Client: The target is an L,D-TPase catalytic domain-containing protein from Rhodobacterales, and the site combines greasy side chains with exposed backbone. How can a minibinder cover the first while satisfying the hydrogen bonds of the second?

The target sequence is MPCTVGRGGVTAQKREGDGATPAGLHRIAQCWYRPDRLPAPAPWARPIGPGDLWCDDPADPGYNLHRRAPLRASHEALRRPDPLYDVLLVIDWNWPKPLAGRGSAIFLHQWRRPGFATAGCIAVARADLLHLAAHAAPGTRLLVPPAIPRFSHARRGAVVTKV

The starting binder is MSNLEKAYKKYLELEKELEKKGIKFPVIIVETPDGEILIFSAENYKDKDKFIKDLKNYILKYLKQ

Here is the predicted structure of the unmutated complex.
């Protein structure tokens, strides 16, 4: 199945704002969906409401955690005007006990269109995402091998061969 | 060893052969609770869907041994 990854490629040394997808063995931790747009893709899926936020402020105690509006710290709203987060899988990168600046908001979501790089998320076709969500459960393992694409800025000295 | 760890080790063996052919790309390997292996690829390959299918079948064949 086709995907896109972060514009920074795959990195073993993820940092907040580097645009890269973190290498390693991860777990799918949560599933969120738009109840106003589709039925729950799985029994464990949580409904996205208007006040559901994800904090990406490394200085905030709720960094890389789900939060409720209002929030003064830097964040993104999970309820988007576009369809990108109609179904959302949370990857357990730097979660649920985050280290400040090690990266946040690593999701698996549908792409706007094929071939468009993300800011660090994994993007796939809607049909493939719905299939994965329906067959996943909390703790489903997801492996991102530490391969460095030739167009990645992280290839020099940033490669960790340990998996 | 889980099916995912076995699949990753087989991918690493195949990666050396792919490098000899000048093929490098990110992949993402997911193991569902029922043991299904899903493979996603970020390579801009002309026939990447066939390649991903062939890689999946190769990995699954080894996991049944």
């Amino acid at each position: 199945m086709p995907c896109t990854v972060g514009r920074g490629g795959v990195t073993a040394q993820k940092r907040e704002g580097d645009g890269a997808t973190p290498a390693g063995l991860h777990r799918i931790a949560q599933c969120w969906y738009r109840p106003d747009r589709l039925p729950a893709p799985a029994p464990w899926a949580r409904p996205i409401g208007p006040g559901d936020l994800w904090c990406d402020d490394p200085a905030d105690p709720g960094y890389n955690l789900h939060r409720r509006a209002p929030l003064r710290a830097s964040h993104e709203a999970l309820r988007r005007p576009d369809p990108l987060y109609d179904v959302l899988l949370v990857i357990d990168w730097n979660w649920p006990k985050p280290l400040a600046g090690r990266g946040s908001a690593i999701f698996l979501h549908q792409w706007r269109r094929p071939g468009f790089a993300t800011a660090g998320c994994i993007a796939v076709a809607r049909a493939d995402l719905l299939h994965l969500a329906a067959h996943a459960a909390p703790g489903t393992r997801l492996l991102v091998p530490p391969a460095i694409p030739r167009f990645s800025h992280a290839r020099r000295g940033a490669v960790v061969t340990k998996v | 060893m889980s099916n995912l760890e076995k699949a990753y080790k087989k991918y690493l063996e195949l990666e050396k052969e792919l490098e000899k052919k000048g093929i490098k790309f990110p992949v993402i390997i997911v193991e569902t609770p029922d043991g299904e292996i899903l493979i996603f690829s970020a390579e801009n390959y002309k026939d990447k869907d066939k390649f991903i299918k062939d890689l999946k079948n190769y990995i699954l064949k080894y996991l049944k041994q």

Consultant: The starting model pairs backbones in two places: binder strand 1 with target R141 and L143, and strand 2 with target M1 and C3. Hydrophobic side chains lie between, and helix 1 rests against target L143 and P145. All structures and outcomes here are computed, not measured.

Client: Each mutant builds on the running best, with substitutions always in the binder. What does N44K do?

Consultant: It ranks better and is carried forward. Neither side chain at this loop position steadily touches the target, and binder I52 loses contact with target M1, so the contacts don't explain the gain.

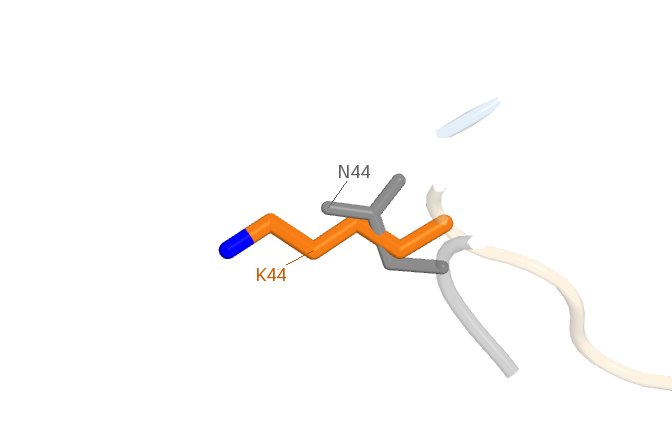
N44K, with no target residue close enough to draw; close-ups show old side chains gray, new ones orange and target residues blue. Each close-up shows one of several predicted models, with close polar atoms joined by dashes; the text follows the consensus of the predictions, so the two can differ.

Client: What about K24M with F40V?

Consultant: That ranks far worse, with no reliable placement. Loop residue K24 only grazes target I148, whereas F40, on strand 2, covers target M1, C3, V124 and L132. Valine probably underfills that patch, though neither substitution is isolated.

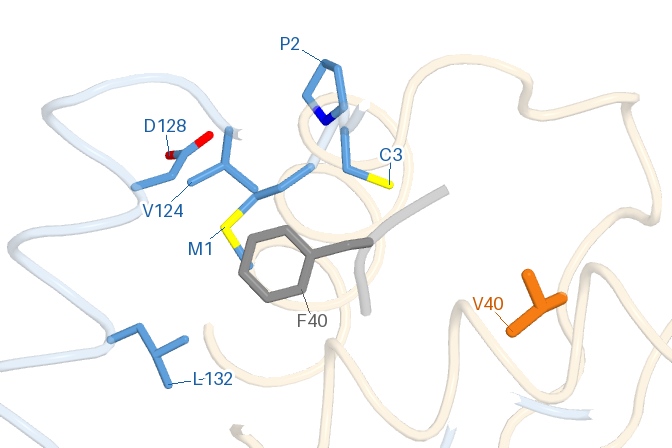
F40V laid onto the earlier pose, among target M1, C3, V124 and L132.

Client: And K20Y with F40Y?

Consultant: A large predicted loss, with the pose uncertain. K20, on helix 1, has no steady contact. Tyrosine at 40 keeps the ring but may bury a hydroxyl among nonpolar groups; K20Y could also contribute.

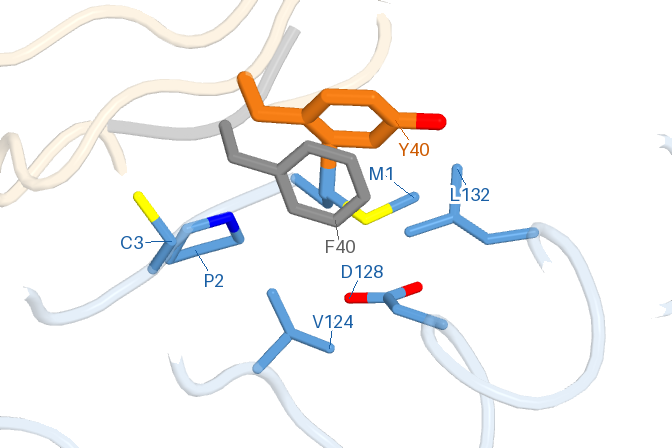
F40Y near target M1, C3, V124 and L132.

Client: How does A42N fare?

Consultant: It underperforms badly in silico and cannot be placed dependably. This loop alanine sits against target C3, which suggests too little room for asparagine.

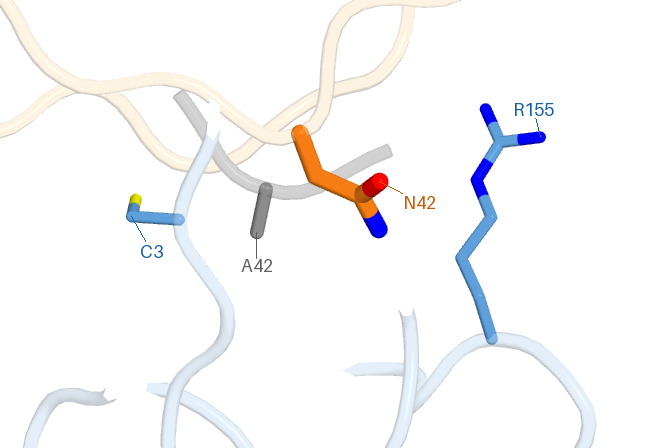
A42N with target C3 and R155.

Client: K20R with I39V?

Consultant: The pair ranks worse. Position 20 stays clear of the target, V39 keeps strand 2's backbone hydrogen bond to target M1, and binder I52 gains contact with target M1 and P2. None of that accounts for the loss.

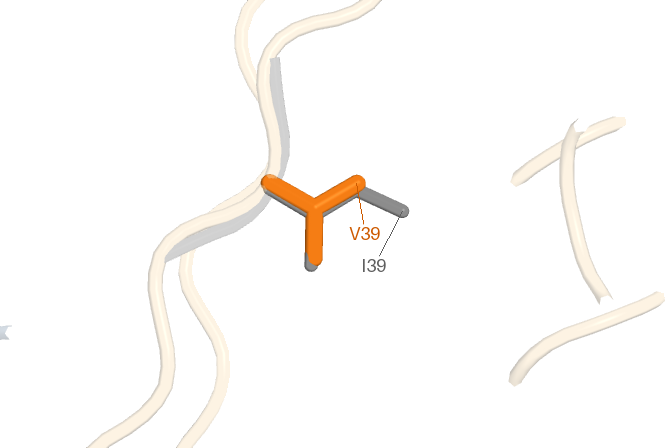
I39V, with no target residue near enough to draw.

Client: Y8L with A42V?

Consultant: Far worse in the ranking, and no trustworthy pose emerges. Y8 extends from helix 1 over target L143 and P145. Leucine may cover them poorly, or branched valine may crowd target C3, as asparagine perhaps does.

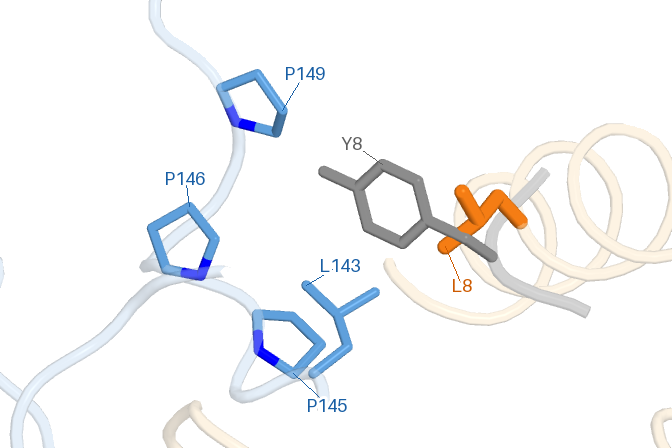
Y8L laid onto the earlier pose, beside target L143, P145 and P146.

Client: What happens with E15K?

Consultant: It is a predicted loss. This helix 1 position still touches target I148, and lysine adds a hydrogen bond to the backbone of target P146. The pose shifts, and binder I29 gains side-chain contact with target L143. More contacts need not mean a better rank.

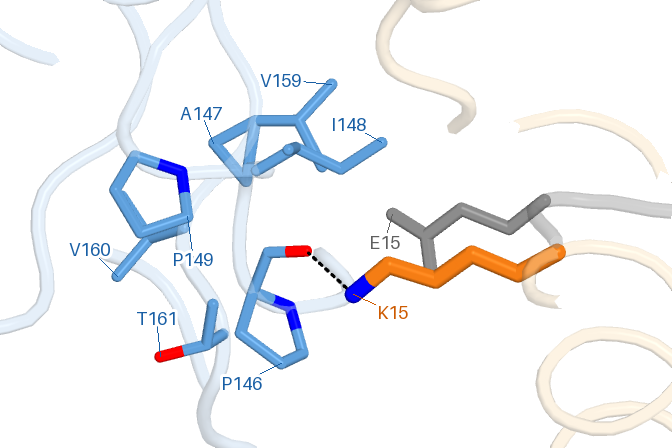
E15K near target P146, A147 and I148.

Client: Y8V with S41Y?

Consultant: This mutant underperforms severely in silico, its position unresolved. Valine removes the ring over target L143 and P145. S41, on strand 2, bonds through its backbone to target M1 and C3, and bulky tyrosine might disrupt that pairing. Either could be responsible.

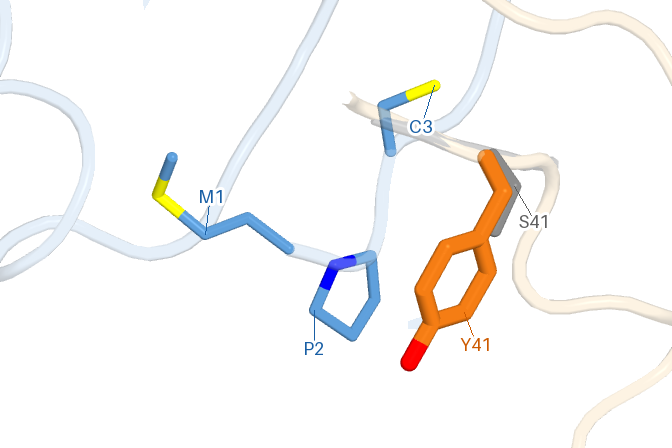
S41Y beside target M1, P2 and C3.

Client: I29F with K50R?

Consultant: They outperform the running best in silico, and both stay. F29 keeps strand 1's backbone bond to target L143 and adds packing against L143 and P145. Binder I28 and V30 gain target V144 and L132 respectively, while binder T32 and P33 lose target H135 and A137. The ring plausibly helps, but position 50, on helix 2, might matter despite having no steady contact.

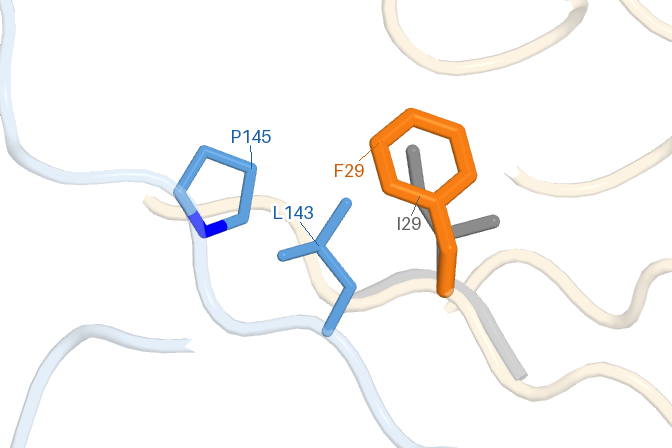
I29F against target L143 and P145.

Client: L38F with K56F?

Consultant: A predicted gain, so both are kept. On strand 2, F38 retains leucine's contacts with target M1, H131 and L132 and also reaches H135; a flat ring may suit this histidine-lined surface. Binder T32 and P33 recover their lost contacts, while binder E15 leaves target I148. Position 56, on helix 2, gives up a faint touch on target M1, and its share is unknown.

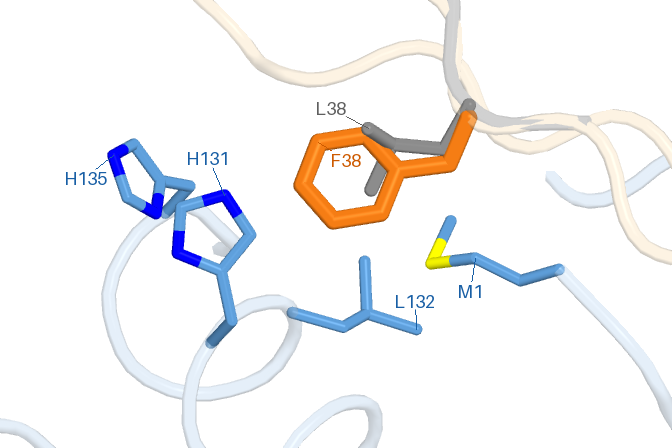
L38F among target M1, H131, L132 and H135.

Client: I39L with D49E?

Consultant: This ranks better and becomes the running best. L39 keeps the backbone bond to target M1, and position 49, on helix 2, makes no steady contact either way. The interface offers no explanation.

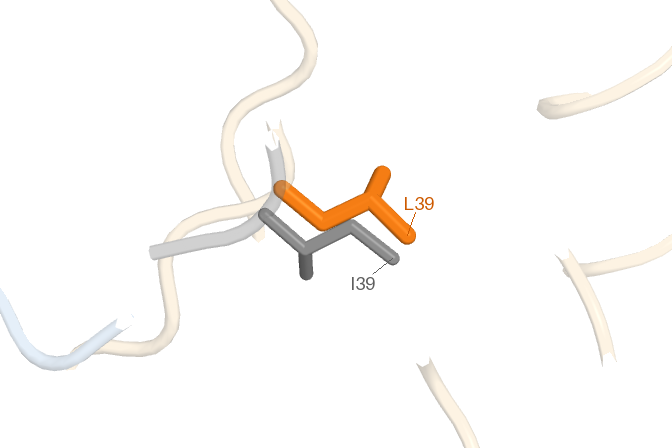
I39L, with no target residue within drawing distance.

Client: What about E15K together with K24N?

Consultant: The rank is essentially unchanged, so neither is adopted. Position 15 meets target I148 with either side chain, and position 24 trades glancing contacts with target I148 and R150 for one with A147.

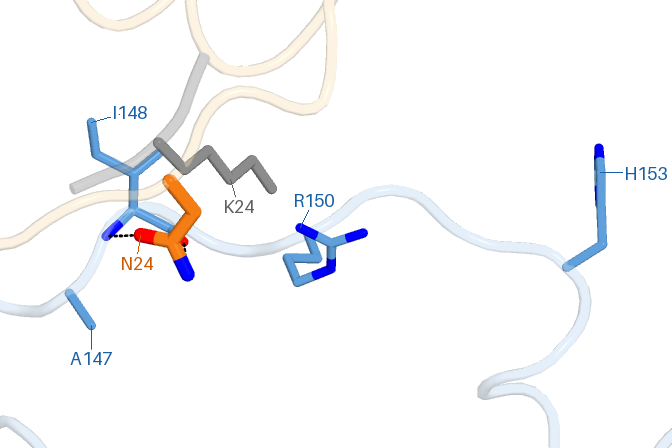
K24N near target A147, I148 and R150.

Client: V30I with E43M?

Consultant: It underperforms in silico. On strand 1, I30 contacts target L132 and L142 just as valine does, loop position 43 stays off the target, and binder Y11 gains contact with target P145. The cause is unclear.

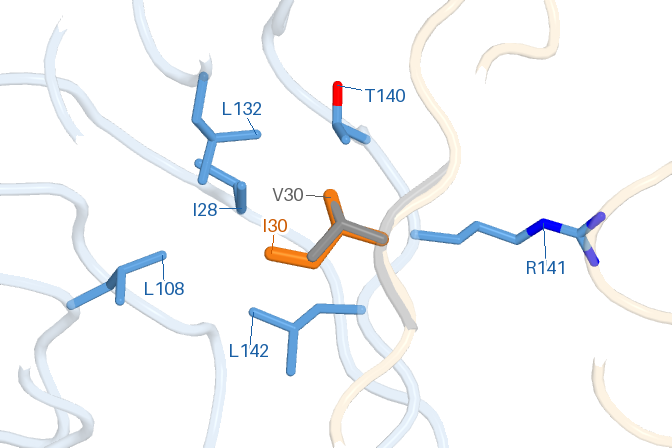
V30I beside target L132 and L142.

Client: E15K with Y45N?

Consultant: Here there is a predicted gain, and both are carried forward. The pose shifts: position 15 leaves target I148, binder Y11 gains target P145, and binder P26 and A42 lose packing against target V10 and V5. Loop position 45 has no steady contact before or after. Since E15K alone ranks worse in an earlier background, Y45N or the changed context may be responsible.

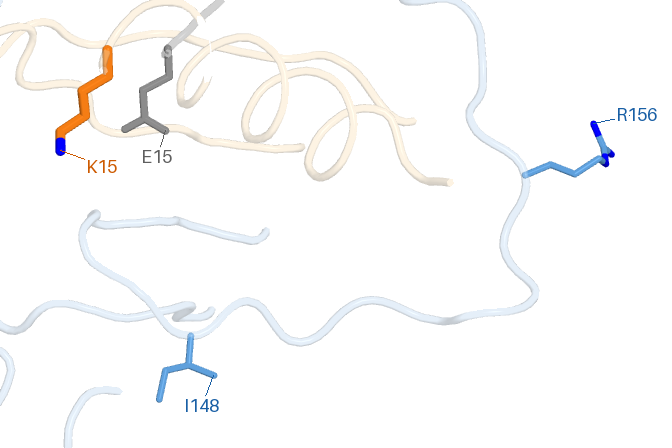
E15K with target I148 and R156.

Client: D34K with F38P?

Consultant: The predicted loss is large, and the binder has no dependable placement. D34 is a loop residue without steady contact. Proline at 38 is the likelier cause, since it removes the ring covering target M1, H131, L132 and H135 and lacks the backbone NH that strands use for pairing.

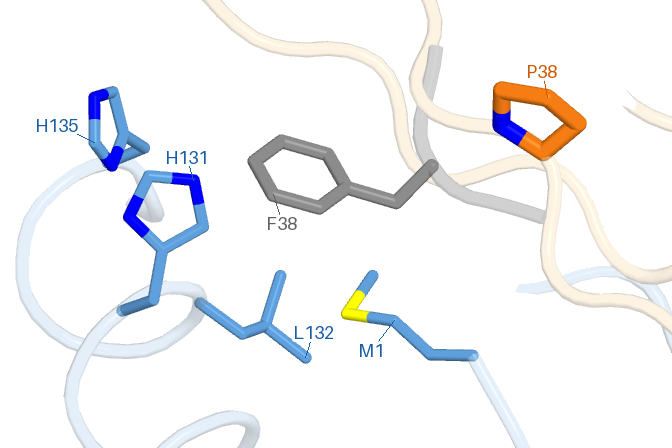
F38P laid onto the earlier pose, near target M1, H131, L132 and H135.

Client: L4I with A42G?

Consultant: That ranks worse. On helix 1, I4 keeps leucine's contacts with target R141 and L143. Alanine at 42 brushes target C3 and V5, glycine only C3. Isoleucine may suit the helix less well, or glycine may loosen the loop.

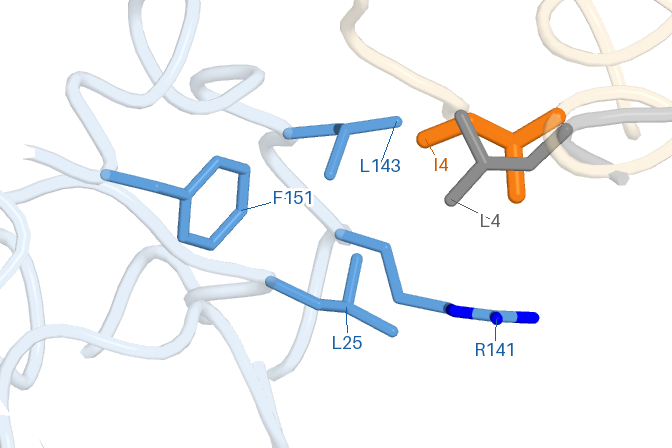
L4I beside target R141 and L143.

Client: T32S with E36S?

Consultant: It ranks about level, and the running best stands. S32, on strand 1, still touches target H135, position 36 on strand 2 loses a marginal contact with it, and binder K15 gains target I148. Threonine's methyl and glutamate's charge both look dispensable.

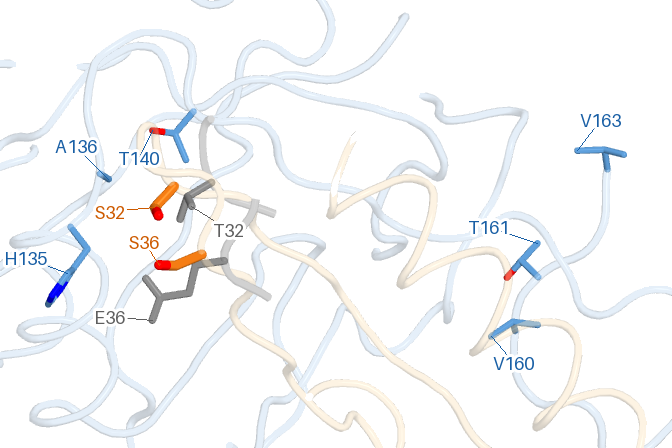
T32S and E36S near target H135, A136 and T140.

Client: F29I with V30I?

Consultant: No appreciable predicted change, so neither is kept. I29 holds the backbone bond and packing with target L143 but loses P145, while I30 still meets target L132 and L142. This tempers the case for a ring at 29 and suggests isoleucine at 30 is tolerable in this pairing.

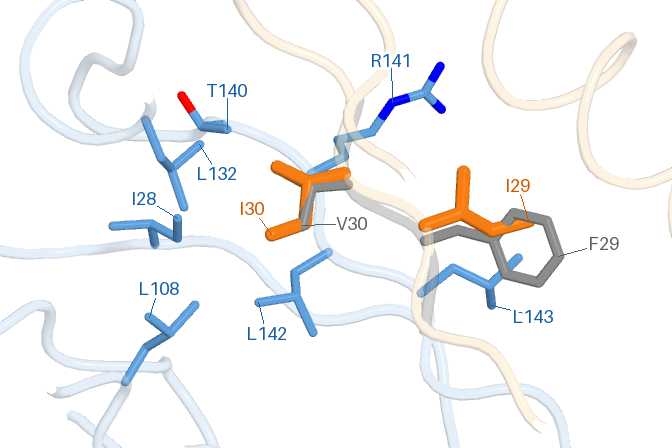
F29I and V30I with target L132, L142 and L143.

Client: Which design is best overall?

Consultant: The one carrying E15K, I29F, L38F, I39L, N44K, Y45N, D49E, K50R and K56F. It ranks far better than the start, with a confidently predicted interface.

Its sequence is MSNLEKAYKKYLELKKELEKKGIKFPVIFVETPDGEIFLFSAEKNKDKERFIKDLFNYILKYLKQ

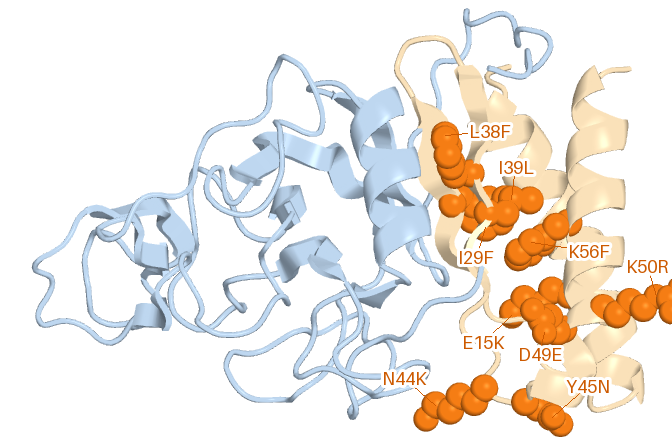
The final complex, with the target pale blue, the binder pale orange and side chains differing from the start as orange spheres.

Client: So what does this target want from a binder?

Consultant: The predictions favor backbone pairing on two sides: binder 29 and 31 with target L143 and R141, and binder 39 and 41 with target M1 and C3. Between them, they favor phenylalanine at binder 38 and 40 over target M1, C3, V124, H131, L132 and H135, with aliphatic binder I28 and V30 against target L142. Binder 29 accepts phenylalanine or, alongside I30, isoleucine. Binder L4, Y8 and Y11 cover target L143 and P145, while binder S2 and E31 give target R141 a hydrogen bond and a salt bridge.

The predictions argue for keeping alanine at binder 42, where asparagine alone brings a large loss. With less certainty, because the substitutions come in pairs, they disfavor valine or tyrosine at 40, proline at 38, tyrosine at 41 and smaller aliphatic residues at 8.